# Reading a nanobody interface on CheW

An isoleucine on a helix of the chemotaxis protein CheW stands out in this binding site: the starting nanobody both packs against it and hydrogen-bonds to its backbone. Nearby strands offer a mix of hydrophobic and charged side chains.

CheW target: MGQKQAVIFELDKVLYGIDIIEVQEIIRMVEITPVAESEFSTEGIVNLRGQVIPVMNLCRRLNLTTKDPDKDSRIIVTEHNGIKTGLVVDRVLEVGTYDEACTAPPGEIGFESRYLREIVKKQNNLWLILSLQELHQ

Starting nanobody (VHH): QVKLQESGGGLVQPGESLTLSCAVSVRLSSTIILGWYRQAPGKQREMVASITYSGRAIYLDSVKGRFTVSRDNTKNTVKLQMNSLKPEDTAIYYCNAREFRGGELYHYWGQGTQVTVSS

Predicted starting complex, target first:
């Protein structure tokens, strides 16, 4: 049944989303401890209330323009199978509600990215919904 | 002010079933995610099941097929049906609501109910 919801955020002025059910926390930027020999998109780790959480820079993961974090930057903490991962984003906007009928696969509208699950067509906007599974491979 | 009250915990034998129930004392917006978390001794609290306002659910892999979450938006309740219980399921189970408001995400927790599956 077709209603879905996503947390909508910006990366390099473009609107992206993550399914709301996968979002556990949204926190302000905190100091991230770099990890040696990590992948390019990895910012490092943070200690969140005693739990060590790896943090990824989504702009780097998606080969977008990156900037230094500012007061609007956030870490979206997601959880899959008991494993938490933080995602640095440029700004969190809202929860978007959409019907599956208003979605398209990325390839059908000329967007090619393994990281996109679907594209939501809003009247004047597109929301690029990310696949957490693909982000973590 | 959100209050969550769990019930239905207890001591059971392996293979038995329990139903946890949680009463939520708040107006539920369509952005509220309800669910169940658990914490075993010496372990971190983990999400067991979450369910959206429209009834879409996600589960911890180790409980898929055995546990079912449901919610009644009219009665403001969320339930966890736990079948084929194993000793590994022994934990304190917490009812949870999370709500997106004003660009922030808020969690609300019950006090927890003990589930013990004897070995």
């Amino acid at each position: 049944m077709g209603q879905k919801q996503a947390v909508i955020f910006e990366l390099d002025k473009v609107l992206y989303g993550i399914d709301i059910i996968e979002v556990q926390e949204i926190i302000r930027m905190v100091e991230i401890t770099p990890v040696a020999e990590s992948e390019f998109s990895t910012e490092g780790i943070v200690n969140l209330r005693g739990q060590v959480i790896p943090v990824m820079n989504l702009c780097r993961r998606l080969n977008l323009t990156t900037k230094d974090p500012d007061k609007d930057s956030r870490i979206i903490v997601t959880e899959h199978n008991g494993i938490k991962t933080g995602l640095v984003v440029d700004r969190v906007l809202e929860v978007g509600t959409y019907d599956e009928a208003c979605t398209a696969p990325p390839g059908e509208i000329g967007f090619e990215s393994r990281y996109l699950r679907e594209i939501v067509k809003k009247q004047n906007n597109l929301w690029l919904i990310l696949s957490l599974q693909e982000l973590h491979q | 002010q959100v209050k969550l009250q769990e019930s239905g915990g207890g001591l059971v034998q392996p293979g038995e079933s329990l139903t946890l129930s949680c009463a939520v004392s708040v107006r539920l917006s369509s952005t509220i995610i309800l669910g169940w978390y658990r914490q075993a001794p010496g372990k971190q609290r983990e999400m067991v099941a979450s369910i959206t306002y429209s009834g879409r659910a996600i589960y911890l892999d180790s409980v898929k097929g055995r546990f079912t979450v449901s919610r009644d938006n009219t009665k403001n309740t969320v339930k966890l049906q736990m079948n084929s219980l194993k000793p590994e399921d022994t934990a304190i189970y917490y009812c949870n609501a999370r709500e997106f408001r004003g660009g922030e995400l808020y969690h609300y927790w019950g006090q927890g109910t003990q589930v013990t599956v004897s070995s």

All structures here are computed, and each effect on binding is assessed from those models rather than measured. Residues are numbered sequentially along each chain, not by an antibody scheme. Every edit is made in the binder, on the parent sequence, meaning the best design so far.

## CDR1 and the start of the target chain

How does the S30M design stack up against the parent sequence on binding?

Prediction: Ahead of it. In CDR1, S30 makes a backbone hydrogen bond with target Q5, whereas methionine rests against target Q3. The longer side chain's reach may explain the gain, even though binder L105 loses contact with target E25. S30M is carried forward.

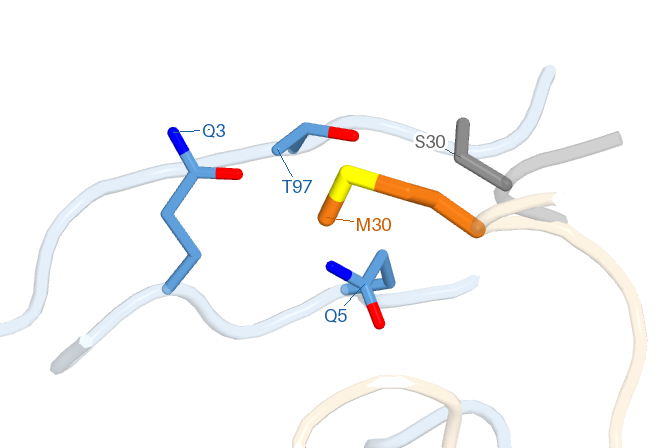
S30M with target Q3, Q5 and T97, showing the old side chain in gray, the new one in orange and target residues in blue. Dashes in these pictures mark polar contacts in a single prediction; the text counts only contacts that most of the models share.

## CDR3 and CDR2 along the helix and strands

If we swap in G102L, does the binder hold onto CheW any differently?

Prediction: Yes, it loses some hold. G102 in CDR3 grazes target L93, E94 and V95, while leucine finds no lasting contact. Binder F100 also trades target I20 and V23 for E94, suggesting that the added bulk disturbs the loop. Glycine stays.

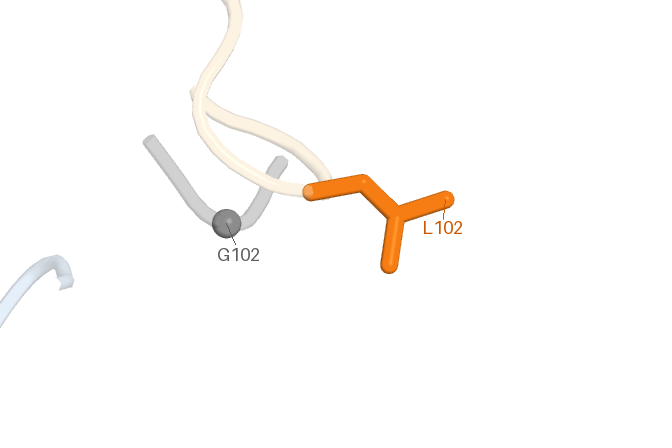
G102L, with no target residue close enough to be drawn.

Would R98M leave the nanobody binding any differently from the parent sequence?

Prediction: Yes, far more weakly. R98 in CDR3 hydrogen-bonds to the backbone of target I21 and V23. Methionine's side chain cannot donate such bonds, which may be why the design has no reliable modelled placement on CheW. Arginine stays.

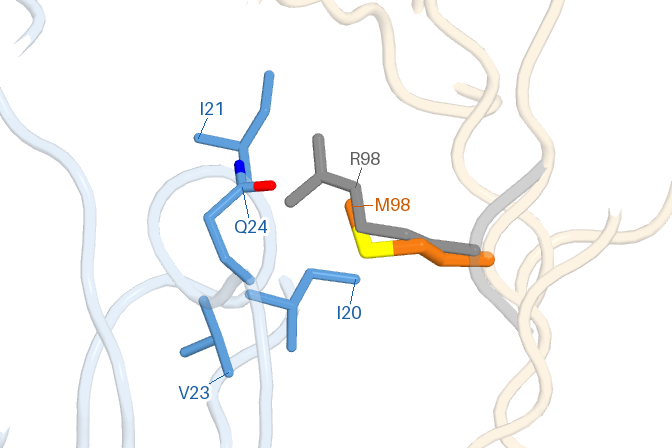
R98M laid onto the earlier design's pose, with target I20, I21, V23 and Q24.

How does A57F compare with the parent sequence on binding?

Prediction: Roughly level. Alanine at this CDR2 position only brushes target I21, and phenylalanine does the same. The ring apparently finds no extra surface to cover, and the edit is not kept.

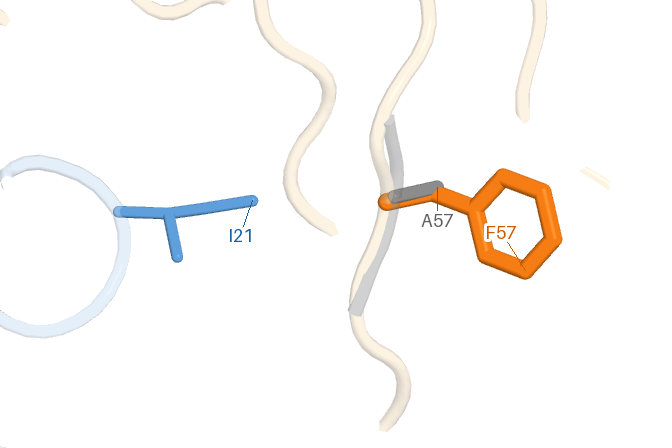
A57F beside target I21.

With G102S swapped in, does the binder's hold change?

Prediction: Yes, it loosens. Serine gives up glycine's light contact with target L93, E94 and V95. Binder F100 leaves target V7, I20 and V23 while gaining V92 and E94. Since a small polar residue and a large nonpolar one both fall behind, the loop probably needs glycine's backbone freedom or lack of bulk.

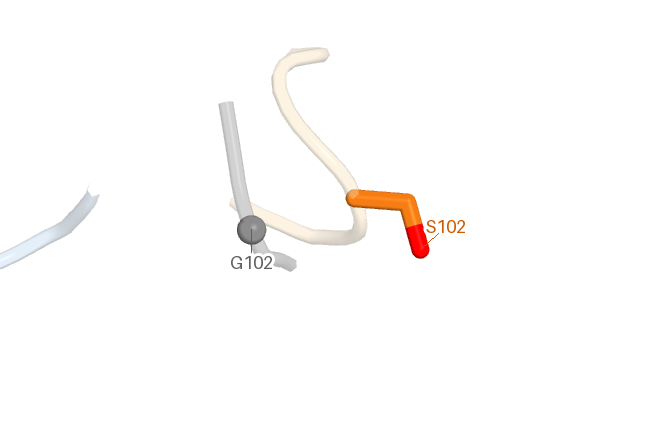
G102S, with no target residue near enough to show.

Would L105M make the nanobody bind any differently?

Prediction: Yes, more strongly. In CDR3, leucine lies against target V23, Q24 and I26. Methionine contacts target I20, V23, E25 and I26, and its backbone hydrogen-bonds to that of I26. Its flexible, unbranched side chain may let the loop settle along the strand.

The whole pose shifts too. Binder S54 gains a hydrogen bond to the backbone of target Q3, binder R98 meets target Q24, and binder F100 exchanges target V7 and I20 for V92. Binder M30 comes away from target Q3. L105M joins S30M in the parent sequence.

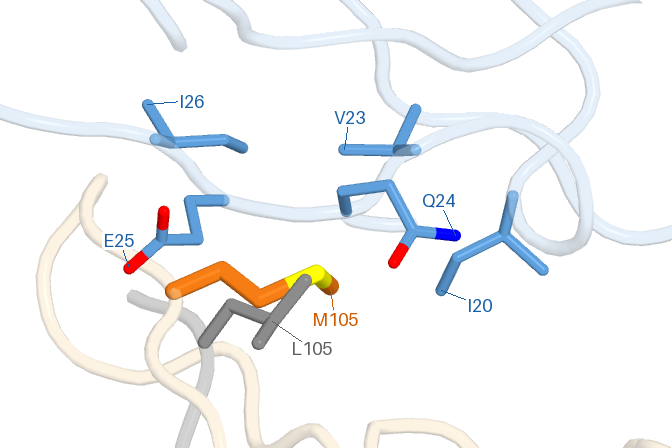
L105M with target I20, V23, Q24, E25 and I26.

## CDR1 beside target V95

Where does T31S stand against the parent sequence on binding?

Prediction: About even. Threonine sits against target V95, and serine, a methyl group smaller, only skims it. That packing seems to contribute little. T31 is retained.

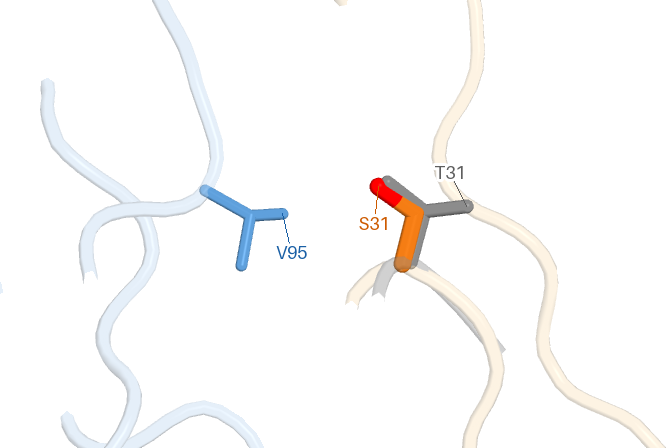
T31S beside target V95.

If M30Q goes in, does the binder grip CheW any differently?

Prediction: Not really. In the shifted pose, M30 makes only glancing contact with target Q5, I20, V95 and T97. Glutamine makes a backbone hydrogen bond with target Q5. Either long side chain appears acceptable in this pose, and M30 remains.

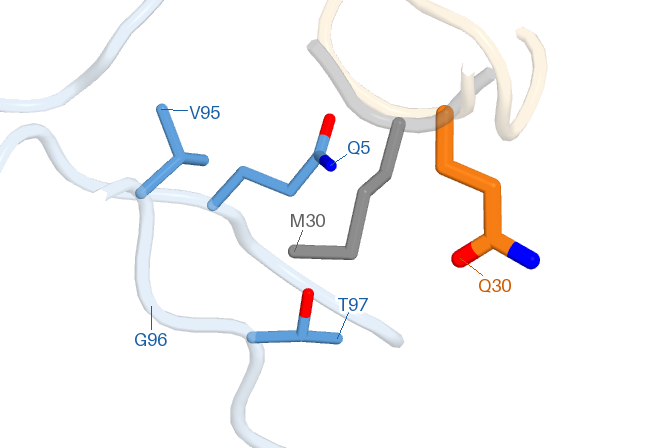
M30Q with target Q5, V95, G96 and T97.

## CDR3 and the charges at target E25 and R28

Would E104I leave binding any different from that of the parent sequence?

Prediction: Yes, weaker. E104 lies against target R28 and forms a salt bridge with it. Isoleucine touches target I26, I27 and R28 but cannot pair with a charge, and binder Y106 loses target I27. The new nonpolar contact apparently fails to cover these losses, so E104 stays.

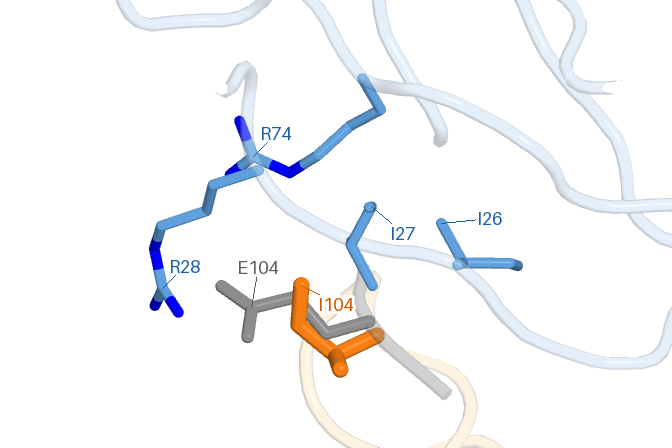
E104I with target I26, I27, R28 and R74.

How does H107D measure up to the parent sequence on binding?

Prediction: Far behind it. H107 hydrogen-bonds to both the backbone and side chain of target Q24, and rests against Q24 and E25. Aspartate loses these contacts and puts a negative charge near target E25. Lost bonds and repulsion probably both contribute. Histidine stays.

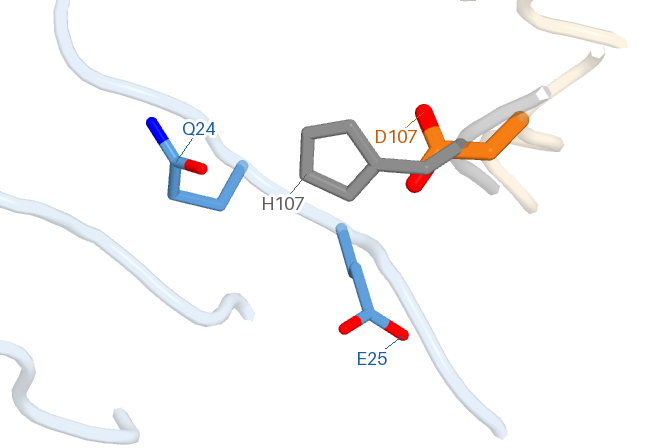
H107D with target Q24 and E25.

If we swap in E104D, does the hold on CheW change?

Prediction: No, it is much as before. Aspartate gives up glutamate's packing against target R28 but keeps the salt bridge and adds one to target R74. Binder Y106 again loses target I27, which suggests that the missing charge is what hurts E104I. The parent sequence keeps E104.

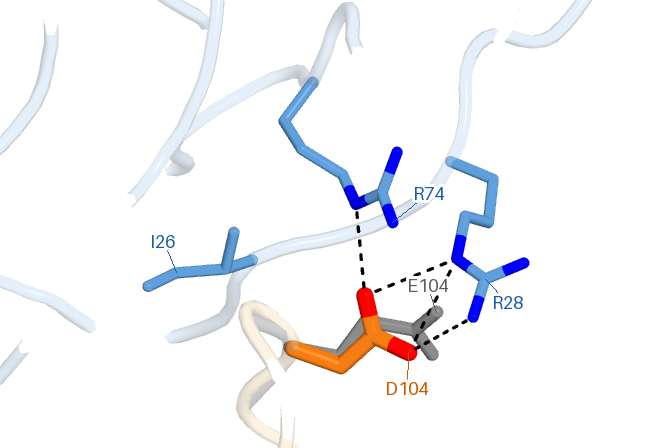
E104D with target I26, R28 and R74.

## Around the target helix and the base of CDR3

Would S50Y change how the nanobody binds?

Prediction: No, its strength is essentially the same. S50 in CDR2 scarcely reaches target I21, while tyrosine leans on it and hydrogen-bonds to its backbone. However, binder Y37 loses its hydrogen bond to target Q24, and binder T52 loses target I21. The gains and losses may cancel, and the edit is set aside.

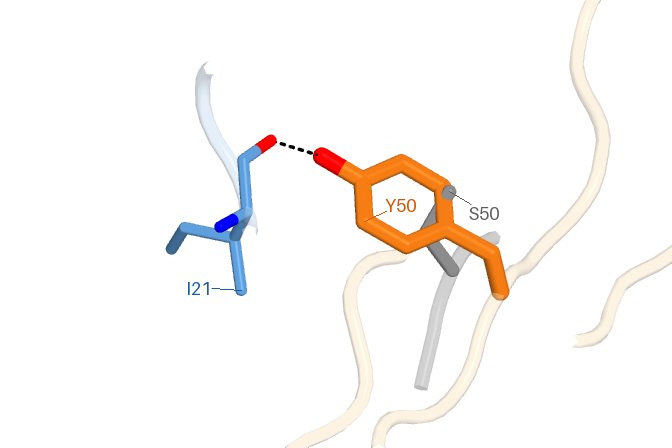
S50Y beside target I21.

How does R98Q stack up against the parent sequence on binding?

Prediction: Far behind it. Arginine's hydrogen bonds to the backbone of target I21 and V23, and its packing against Q24, give way to a complex with no dependable pose. Glutamine can donate hydrogen bonds but is shorter and neutral, so polarity alone seems insufficient.

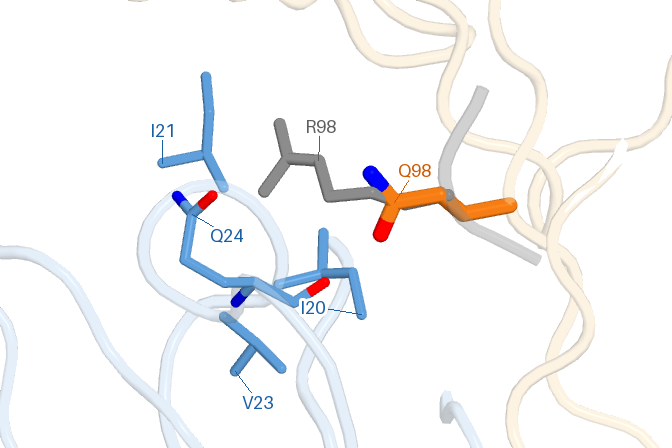
R98Q with target I20, I21, V23 and Q24.

With R98L in place, does the binder hold on any differently?

Prediction: Yes, it loses much of its hold. Leucine's side chain cannot reproduce arginine's bonds to the backbone of target I21 and V23, and again the binder cannot be placed with confidence. Hydrophobic bulk appears to be no substitute, so R98 stays.

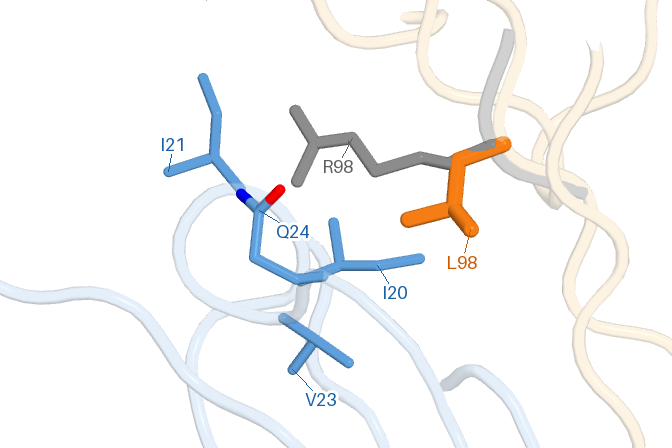
R98L laid onto the earlier design's pose, with target I20, I21, V23 and Q24.

Would E99R leave the nanobody binding CheW any differently?

Prediction: Yes, more strongly. Neither residue at this CDR3 position keeps a consistent contact with the target. Elsewhere, binder S54 gains a hydrogen bond to target Q5, and binder Y37 loses its bond to target Q24. The contacts do not clearly explain the gain, although the charge reversal might affect loop shape or longer-range electrostatics. E99R is carried forward.

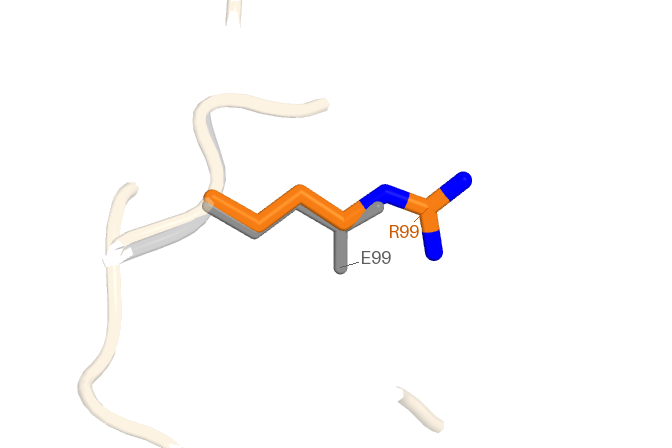
E99R, with no target residue close enough to appear.

How does R98Y fare against the parent sequence on binding?

Prediction: Far behind it. Tyrosine lacks arginine's bonds to the backbone of target I21 and V23, instead hydrogen-bonding to target Q5 and touching I20 and V95. The pose shifts: binder framework residues Y37, R45 and M47 gain contacts, while binder T31, I33 and T52 lose theirs. Arginine likely helps set the binder's orientation, and it is kept.

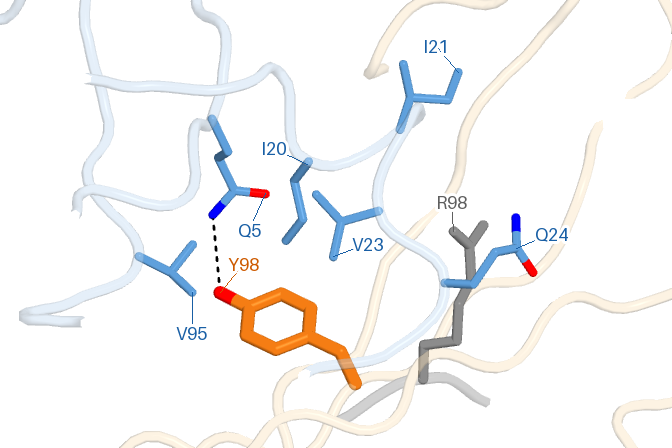
R98Y with target Q5, I20, I21, V23, Q24 and V95.

## CDR1 over target I20 and V95

If we swap in I33V, does the binder's grip differ?

Prediction: Not really. Both branched side chains rest on target I20, so the smaller valine seems sufficient, although binder S54 loses its bond to target Q5. I33 remains.

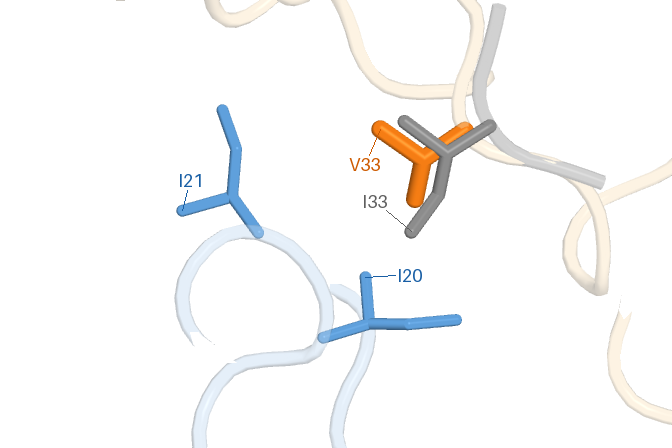
I33V with target I20 and I21.

Would T31G alter binding relative to the parent sequence?

Prediction: No, essentially not. Threonine's packing against target V95 becomes a faint contact with target I20 and V95. Together with T31S, this suggests that the side chain is dispensable. The parent sequence is unchanged.

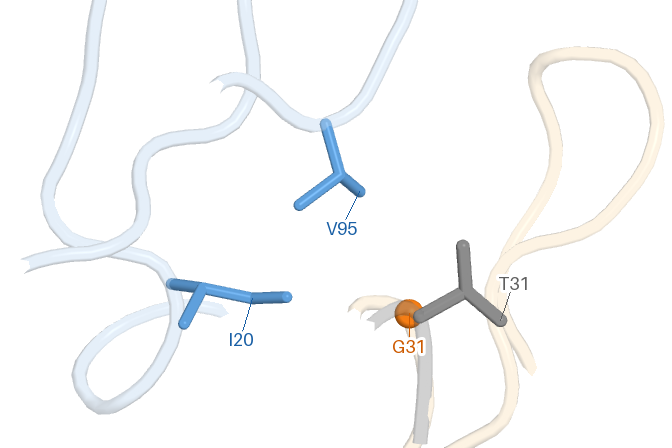
T31G with target I20 and V95.

## The whole interface

The best design combines S30M, L105M and E99R. It is predicted to bind far better than the starting nanobody, and its interface is modelled with confidence.

Final nanobody: QVKLQESGGGLVQPGESLTLSCAVSVRLSMTIILGWYRQAPGKQREMVASITYSGRAIYLDSVKGRFTVSRDNTKNTVKLQMNSLKPEDTAIYYCNARRFRGGEMYHYWGQGTQVTVSS

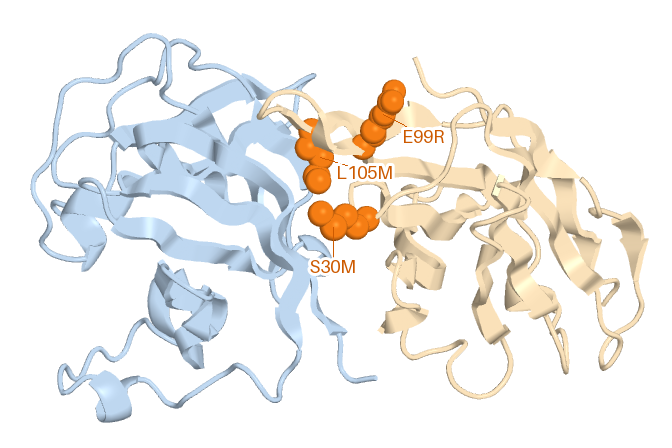
The final complex, with CheW in pale blue, the binder in pale orange and the side chains that differ from the start as orange spheres.

The predictions favor a binder whose CDR3 hydrogen-bonds to CheW's backbone: arginine at 98 for target I21 and V23, methionine at 105 for target I26, and histidine at 107 for target Q24. They also favor an acidic side chain at binder position 104 facing target R28, glycine at 102 and, for unclear reasons, arginine at 99.

Binder F100 covers target I26, V92, E94 and V95, binder R56 pairs with target D19, and binder T52 and I58 contact target I21, though no edit tests these positions. CDR1 is more forgiving, accepting methionine or glutamine at 30, small residues at 31, and isoleucine or valine at 33. Aromatic rings at binder positions 50 and 57 bring no predicted benefit.

The models argue most strongly against replacing binder R98 or putting aspartate at 107 beside target E25. They also disfavor adding a side chain at binder position 102 or trading the charge at 104 for hydrophobic contact.